Q: Two sequences to begin with, each numbered straight along its chain. The target, a Barstar family protein from bacteria: MYVLPEGLARVPDFFRAIKSGLPLDPPLTGDRNWDALADSLWEGLNALEDGRIAIVWPQVHVGADAELATAVDVLDQVAGLLADPDATVGRPKVVHVILT
The starting binder, a 120-residue nanobody: QVQLQESGGGLVQAGGSLRLSCAASGSILSKKANGWYRQAPGKEREFVAGISIYGSTEYADSVKGRFTISRDNDTVYLQMNSLKPEDTAVYYCAALVTTRFRDLSRVLYWGQGTQVTVSS

Predicted structure:
């Protein structure tokens, strides 16, 4: 289970939290490239032995900032690719993105 | 059971233009990175152009400035201008897991291919 810091309000803080808390392959050096984040996060999570993964993001207000809505969408898209048997070569994962 | 279908190939004179299209069953292309690849006789399949889910594009050096990849929801296009005889190949549409377009192990689905022939 991966828990992001509560009350993340800005996109740079979100990128920093992902870089420090979640597995990324390769590690990211920037904080503005959504494609790089999605690619690295998928690779990092796909390499885990665990078949069930939870990412918890407490106290998020996606409606207040369009770029934070993008961040939620990116996590959801990565979760969908991790659950895809074709993308994971027969080793799909159950990935939950939980907003509290 | 995803099937990608290319169209728009054919014979064209050097300096001419063609526009390739790629469609898939379902909404698969809008939810994945997409690419165009080509394979000339006796050569390995090579990357031509790619587009991410978020709209970023990448091109092989040999086509940069002449080819343009674009996407309209579930249809991906390759506009090929200033064609040269060395562009002659079978062109393949692809859907990918990530934007590592030059890593063919990340290609999920290949199209059947469409022939492009550029005469001098």
């Amino acid at each position: 289970m991966y828990v992001l810091p509560e009350g993340l309000a800005r996109v740079p803080d979100f990128f920093r939290a992902i870089k420090s808390g979640l597995p990324l392959d390769p590690p990211l050096t920037g904080d503005r490239n959504w494609d790089a984040l999605a690619d690295s996060l998928w690779e990092g999570l796909n390499a885990l032995e665990d078949g069930r993964i939870a990412i918890v993001w407490p106290q998020v207000h996606v409606g207040a900032d369009a770029e934070l809505a993008t961040a939620v969408d990116v996590l959801d898209q990565v979760a969908g690719l991790l659950a895809d048997p074709d993308a994971t070569v027969g080793r799909p994962k159950v990935v939950h993105v939980i907003l509290t | 059971q995803v099937q990608l279908q290319e169209s728009g190939g054919g014979l064209v004179q050097a300096g001419g233009s063609l526009r390739l299209s790629c469609a898939a069953s379902g909404s698969i292309l809008s939810k994945k990175a997409n690419g165009w690849y080509r394979q000339a006789p006796g050569k390995e399949r090579e990357f031509v152009a790619g587009i991410s889910i978020y709209g970023s594009t990448e091109y092989a050096d040999s086509v940069k400035g002449r080819f343009t990849i674009s996407r309209d929801n579930d249809t991906v296009y390759l506009q090929m201008n200033s064609l040269k005889p060395e562009d002659t190949a079978v062109y393949y549409c692809a859907a990918l897991v990530t934007t590592r377009f030059r890593d063919l192990s990340r290609v999920l689905y290949w199209g059947q291919g469409t022939q492009v022939t550029v005469s001098s």
Where on the target does the nanobody sit?

A: Mostly on helices, with a little loop at the edge. The target surface there is rich in acids: Asp35, Asp39, Glu43, Asp73, Asp76, Asp84 and Asp86. Among them lie greasier patches formed by Trp34, Trp42, Val74, Leu81 and Ala87. The binder reaches this surface with all three of its variable loops, CDR1, CDR2 and CDR3.

Q: How are the designs compared?

A: Each round makes one or more replacements in the parent, the best design so far, and a variant becomes the new parent only if it is predicted to bind better. Structures and binding changes alike are computed by a structure prediction model, not measured, so whether any of these designs really binds is unknown.

Q: The first round puts an acid in CDR2: S52D. Does it hurt or help the binder's binding to the target?

A: Hurts, and by a large margin, in the prediction. The parent stays as it is. Ser52 of the binder hydrogen-bonds to the target's Asp35, whereas with Asp52 the model finds no binding arrangement it trusts. A likely reason is charge: a second acid beside Asp35 should be repelled.

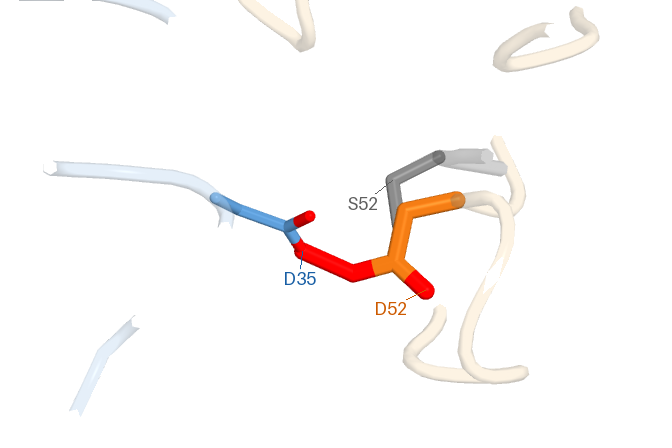
S52D in close-up, with the old side chain in gray, the new one in orange and the target's Asp35 in blue. The close-ups each come from a single predicted structure, whose polar contacts are dashed; the text counts only contacts that most of the models share.

Q: Next come three replacements together, two in CDR2 and one in CDR3: I53V + Y54N + R100Y. What are they likely to do to binding?

A: Likely enhance it, by the model's estimate, so all three are carried forward. The contacts are a mixed picture. Ile53 loses its touch on Gln77, and Asn54 keeps only a faint contact with Asp35 where Tyr54 also met Val74. Arg100 gives up a salt bridge with Glu43 and a hydrogen bond to the backbone of Asp25; Tyr100 instead rests on Pro26 and Asp39 and hydrogen-bonds to Ser40.

The binder also shifts on the target. Its Arg106 now pairs with Asp25, its Val2 meets Asp86 and its Thr98 reaches Glu43, while Ser52 and Ser56 lose their hydrogen bonds to Asp35. These trades don't show why the total improves, or which replacement matters most.

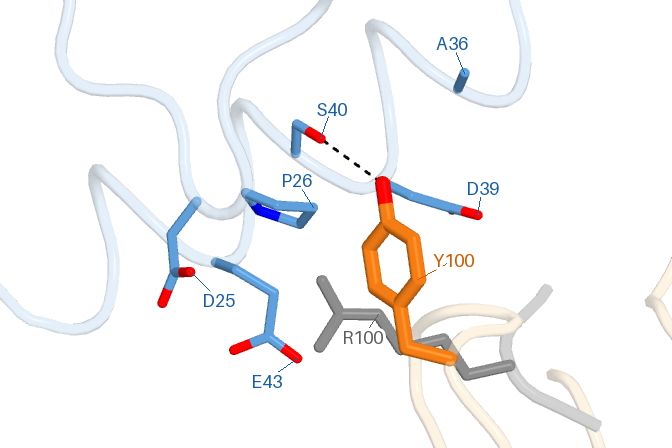
R100Y in close-up, with the target's Asp25, Pro26, Ala36, Asp39, Ser40 and Glu43.

Q: On that new parent, T98V changes one CDR3 residue. Is it affinity-enhancing, affinity-reducing or affinity-neutral?

A: Affinity-reducing, and strongly so, as predicted. The parent is kept. Thr98 lies against Asp39 and Glu43 and hydrogen-bonds to Glu43. Valine is similar in size but has no hydroxyl, so it cannot make that bond, which may be why the model loses its confident placement of the binder.

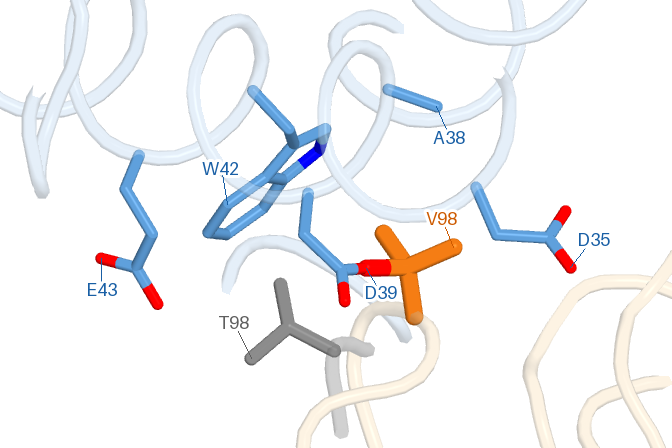
T98V in close-up, with the target's Asp35, Ala38, Asp39, Trp42 and Glu43.

Q: Now another group of three, one in CDR2 and two in CDR3: N54K + V97I + T98K. In which direction should affinity for the target shift?

A: Downward; the model expects a large drop, and none of the three is kept. In the parent, Asn54 only grazes Asp35, Val97 sits against Trp42 and Ala87, and Thr98 has its contacts with Asp39 and Glu43. In the variant none of these can be placed with confidence. Added lysines might have been expected to suit so acidic a surface, so the contacts don't explain the drop, and no single replacement can be blamed.

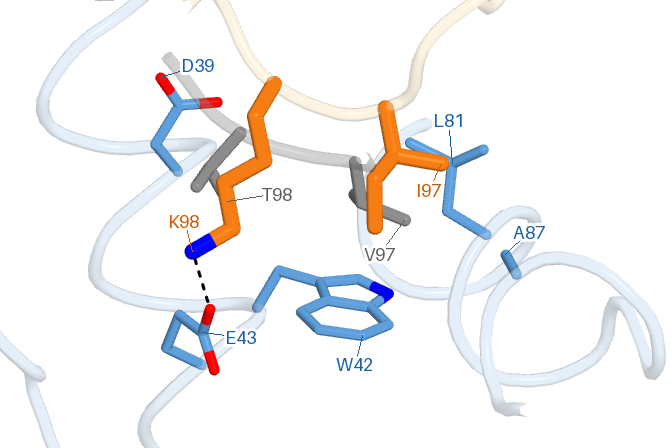
V97I and T98K in close-up, with the target's Asp39, Trp42, Glu43, Leu81 and Ala87.

Q: Position 52 of CDR2 comes up again, this time with the side chain removed: S52G. Can it be regarded as beneficial for engagement of the target?

A: Yes, it is predicted to be beneficial, and Gly52 joins the parent. Ser52 has no lasting contact in this parent, and Gly52 itself makes only a slight one with Asp35. The change is in its neighbors, as the binder shifts again. Val53 gains a backbone hydrogen bond to Asp35 and lies against Gln77, and Asn54 reaches Trp34. In exchange, Val2 leaves Asp86, Thr98 leaves Glu43 and Tyr100 leaves Pro26. Perhaps the smaller residue lets CDR2 settle closer.

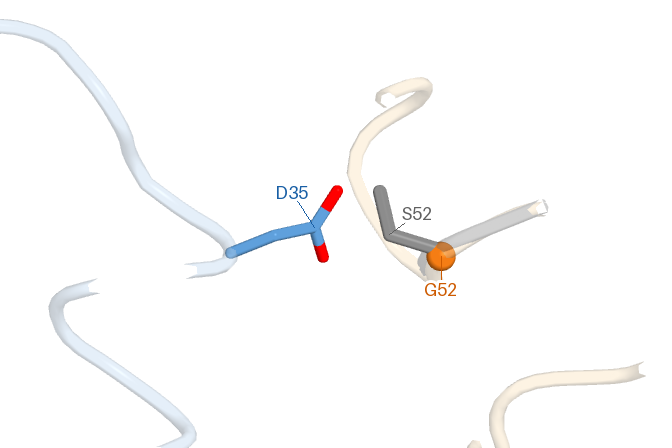
S52G in close-up beside the target's Asp35, with the old binder laid onto the new pose.

Q: Three CDR3 replacements follow: Y100A + L108F + Y109R. Do they hurt or help binding?

A: They hurt, according to the prediction, and the parent stands. Ala100 loses the contacts Tyr100 makes with Asp39 and Glu43. Phe108 still covers Asp86 and Ala87, as Leu108 does. Arg109 forms a salt bridge with Asp86, replacing the hydrogen bond and close packing of Tyr109. Elsewhere, Val97 loses Leu81. A new charge pair evidently doesn't make up for the rest, but the group can't be divided into separate effects.

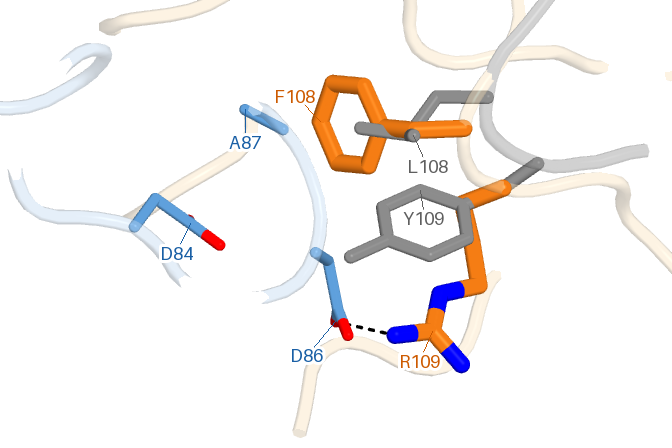
L108F and Y109R in close-up, with the target's Asp84, Asp86 and Ala87.

Q: T98V returns, now on a parent that carries Gly52. What is it likely to do to binding this time?

A: Likely nothing; the model rates the two about equal, and threonine stays. In this parent Thr98 touches only Asp39, and Val98 does the same. With no hydrogen bond to Glu43 left to lose, the missing hydroxyl probably costs little. The same replacement can therefore matter in one pose and not in another.

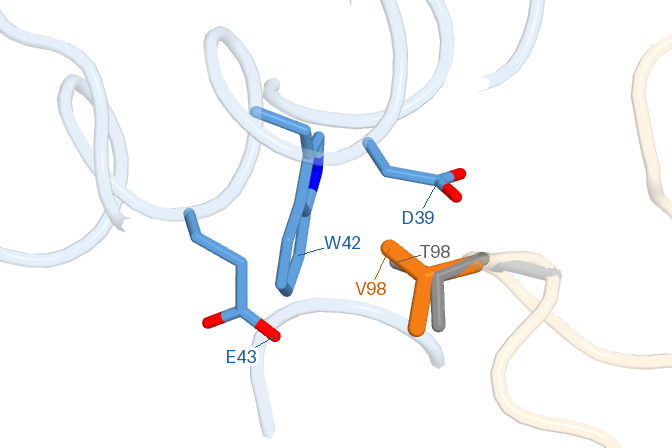
T98V in close-up on the newer parent, with the target's Asp39, Trp42 and Glu43.

Q: R106K exchanges one basic CDR3 side chain for another. Is it affinity-enhancing, affinity-reducing or affinity-neutral?

A: Affinity-neutral, by prediction, so Arg106 remains. Arginine forms a salt bridge with Glu43, and so does lysine. The shared positive charge is the likely reason for the tie. Thr98 also picks up a contact with Trp42, with no visible benefit overall.

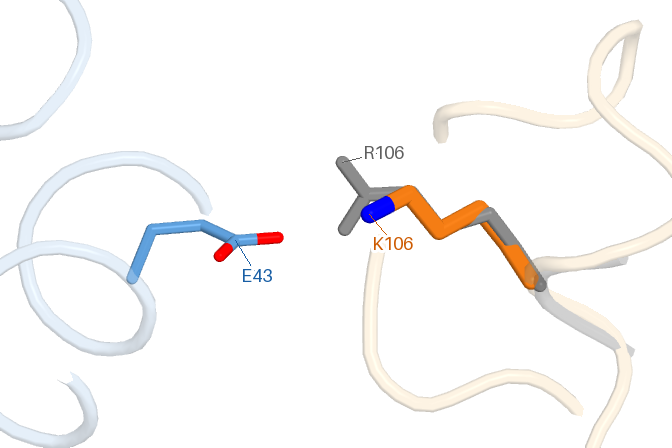
R106K in close-up, with the target's Glu43.

Q: At the same position, R106S brings in a small, uncharged side chain. Which way should affinity move?

A: Downward, with a large predicted loss; the parent is unchanged. Serine carries no charge to pair with Glu43, and the model no longer settles on a trusted arrangement. Set beside the lysine result, this suggests that the positive charge is what counts at 106.

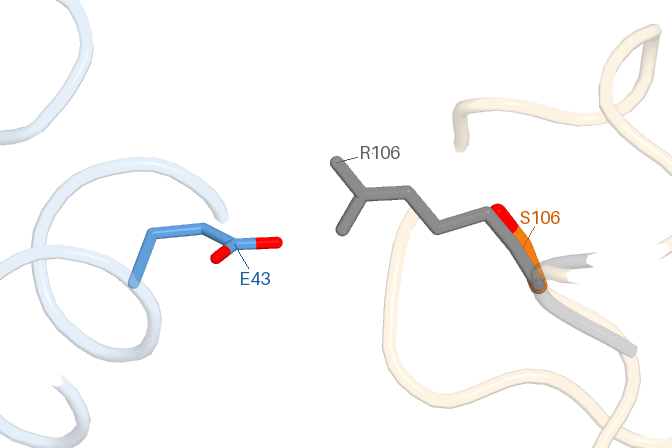
R106S in close-up near the target's Glu43, with the variant laid onto the earlier design's pose.

Q: Y100T trims a large aromatic residue in CDR3 to a small polar one. Is that beneficial for engagement of the target?

A: No, it is inconsequential in the model's view, and Tyr100 stays. Tyrosine lies against Asp39 and Glu43, while Thr100 has no lasting contact at all. Since losing them leaves the prediction about level, those contacts probably contribute little here.

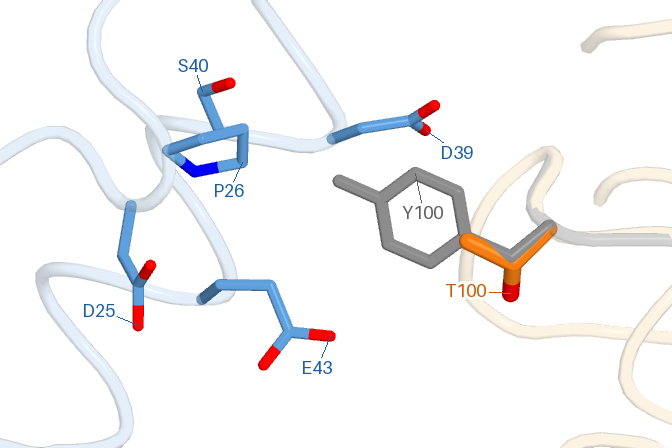
Y100T in close-up, with the target's Asp25, Pro26, Asp39, Ser40 and Glu43.

Q: The next round touches all three loops: K32L in CDR1, G52T in CDR2 and V97A in CDR3. Does K32L + G52T + V97A hurt or help?

A: It hurts, the model predicts, and nothing is carried forward. Lys32 rests on Leu81 and pairs with Asp84; Leu32 has no charge to offer and touches Ala87 instead. Thr52 loses glycine's slight contact with Asp35. Ala97, a smaller side chain, keeps Trp42 but gives up Leu81 and Ala87.

The pose moves too. Lys31 forms a salt bridge with Asp84 and Val2 meets Asp86, but Val53 loses Asp35 and Gln77, and Asn54 loses Trp34. The losses look heavier than the gains, though their separate shares are unknown.

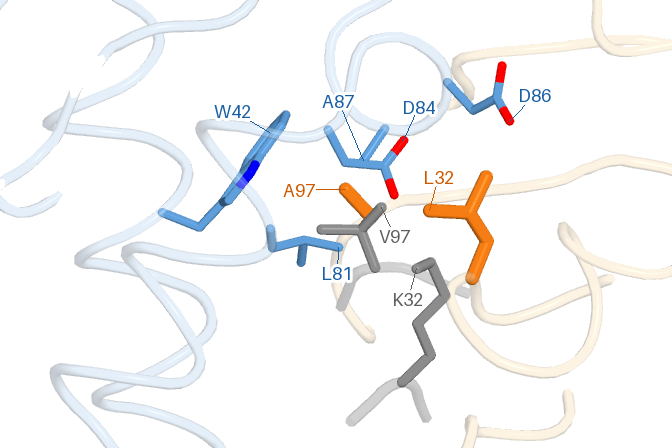
V97A and K32L in close-up, with the target's Trp42, Leu81, Asp84, Asp86 and Ala87.

Q: S56H puts a bulkier ring into CDR2. What is it likely to do to binding?

A: Likely nothing, as computed; Ser56 is retained. Both residues lie against Asp35 and hydrogen-bond to it through their backbone. Histidine loses only the extra hydrogen bond from serine's side chain, so the backbone link may be the more important one.

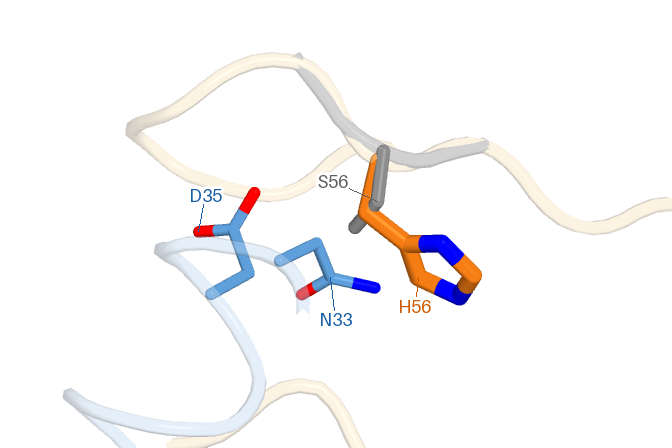
S56H in close-up, with the target's Asn33 and Asp35.

Q: In CDR1, I28L swaps two greasy side chains of equal size. How would you categorise it?

A: Affinity-neutral, on the model's reckoning, and Ile28 stays. Isoleucine only grazes Asp84, and leucine makes no lasting contact. With so little there at the outset, there is little to lose.

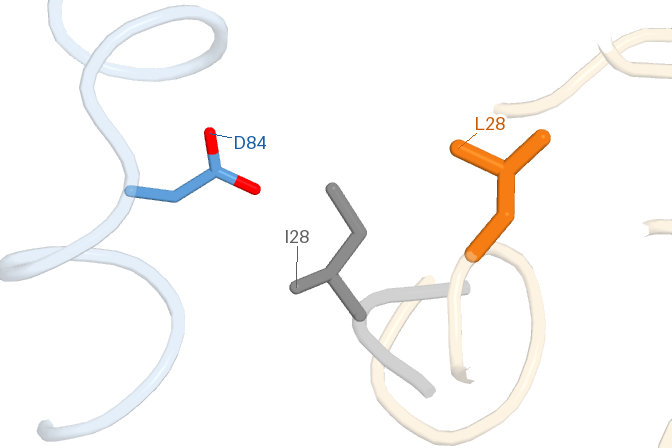
I28L in close-up, with the target's Asp84.

Q: Position 100 of CDR3 is tried once more, with Y100P. In which direction does affinity shift?

A: Downward, and the predicted drop is large, so the parent holds. The model can't place Pro100 with confidence. Lost side-chain contacts are a poor explanation, because threonine loses them too without harm. Proline's rigid backbone, which may not suit the loop's shape, is a likelier one.

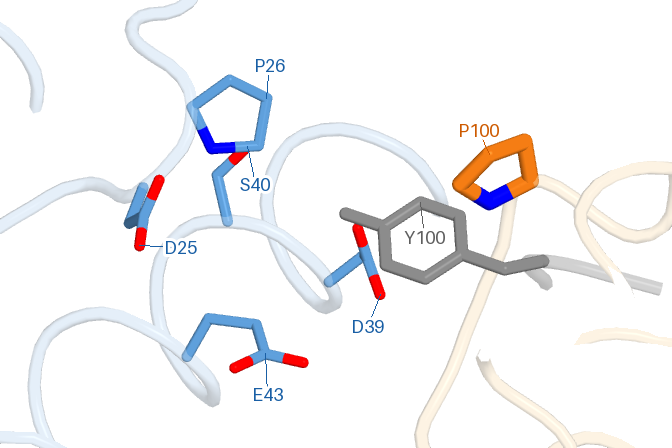
Y100P in close-up, with the target's Asp25, Pro26, Asp39, Ser40 and Glu43.

Q: G55S adds a small polar side chain in CDR2. Is it beneficial for engagement of the target?

A: No, it is predicted to be inconsequential, and Gly55 remains. Either residue hydrogen-bonds to Asp35 through its backbone, and serine's added hydroxyl finds no new partner on the target.

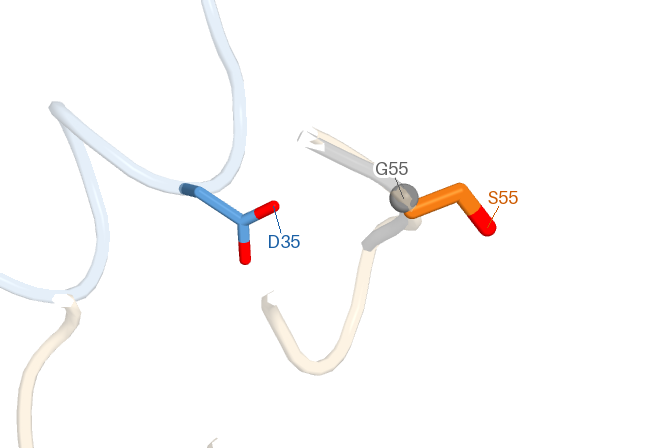
G55S in close-up, with the target's Asp35.

Q: Then N54H, also in CDR2. Does it hurt or help?

A: It helps, by prediction, and His54 enters the parent. Asn54 already touches Trp34 and Asp35, with a backbone hydrogen bond to Asp35 and side-chain hydrogen bonds to Asp35 and Gln77. His54 keeps all of this except the side-chain bond to Asp35, and adds contacts with Asp73 and Val74. Nearby, Lys31 gains a backbone hydrogen bond to Gln77 and a contact with Gly80. The larger, aromatic side chain probably helps by covering more of the surface.

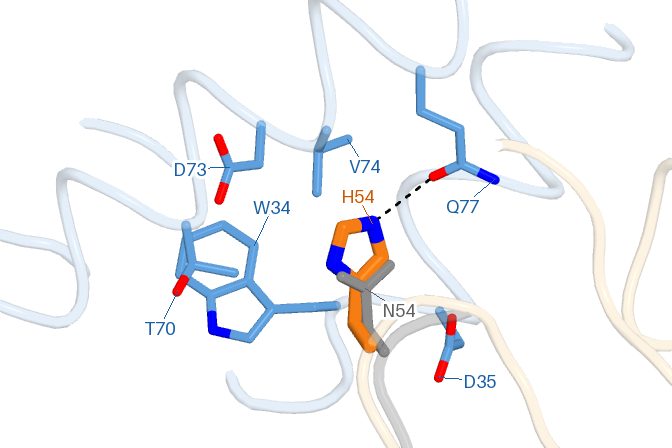
N54H in close-up, with the target's Trp34, Asp35, Thr70, Asp73, Val74 and Gln77.

Q: Which design comes out best overall?

A: The one from this last round, which differs from the start by S52G + I53V + Y54H + R100Y and is predicted to bind far better than it. Its sequence: QVQLQESGGGLVQAGGSLRLSCAASGSILSKKANGWYRQAPGKEREFVAGIGVHGSTEYADSVKGRFTISRDNDTVYLQMNSLKPEDTAVYYCAALVTTYFRDLSRVLYWGQGTQVTVSS

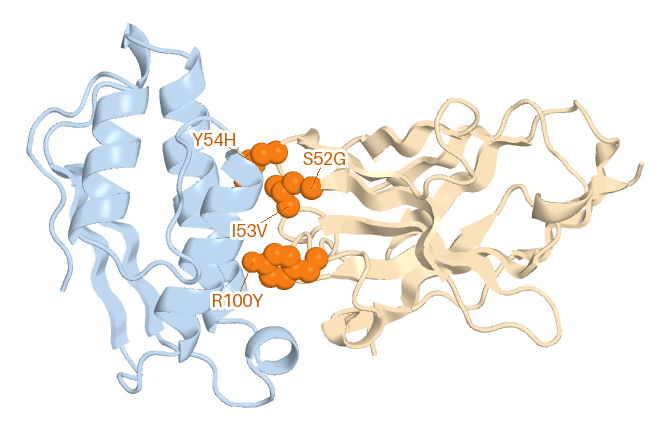
The whole final complex, with the target in pale blue, the binder in pale orange and the side chains that differ from the start as orange spheres.

Q: So what does this target want from a binder?

A: The predictions favor positive charge opposite its acids. Position 106 needs arginine or lysine to pair with Glu43, and serine fails there. Lys32 pairs with Asp84, and Lys31 with Asp76 in the final design; Lys31 is never replaced, and Lys32 only as part of a group that does worse.

CDR2 should lie close to Asp35. Position 52 favors glycine and rejects aspartate. Position 54 favors histidine over asparagine, for its wider reach across Trp34, Asp73 and Val74. Positions 55 and 56 tolerate change as long as their backbone bonds to Asp35 survive.

In CDR3, Val97 fills the greasy patch of Trp42, Leu81 and Ala87, while Leu108 and Tyr109 cover Asp86, with Leu108 also on Ala87. Keeping all three is the cautious choice, since they change only within groups that lose. Thr98 is safest as threonine, because valine's effect depends on the pose. Position 100 accepts tyrosine or threonine.

What to avoid is an acid at 52, the loss of charge at 106 and proline at 100. Adding lysines wherever the target is acidic isn't a safe rule either, since the group that put them at 54 and 98 fares far worse, for reasons that remain unclear.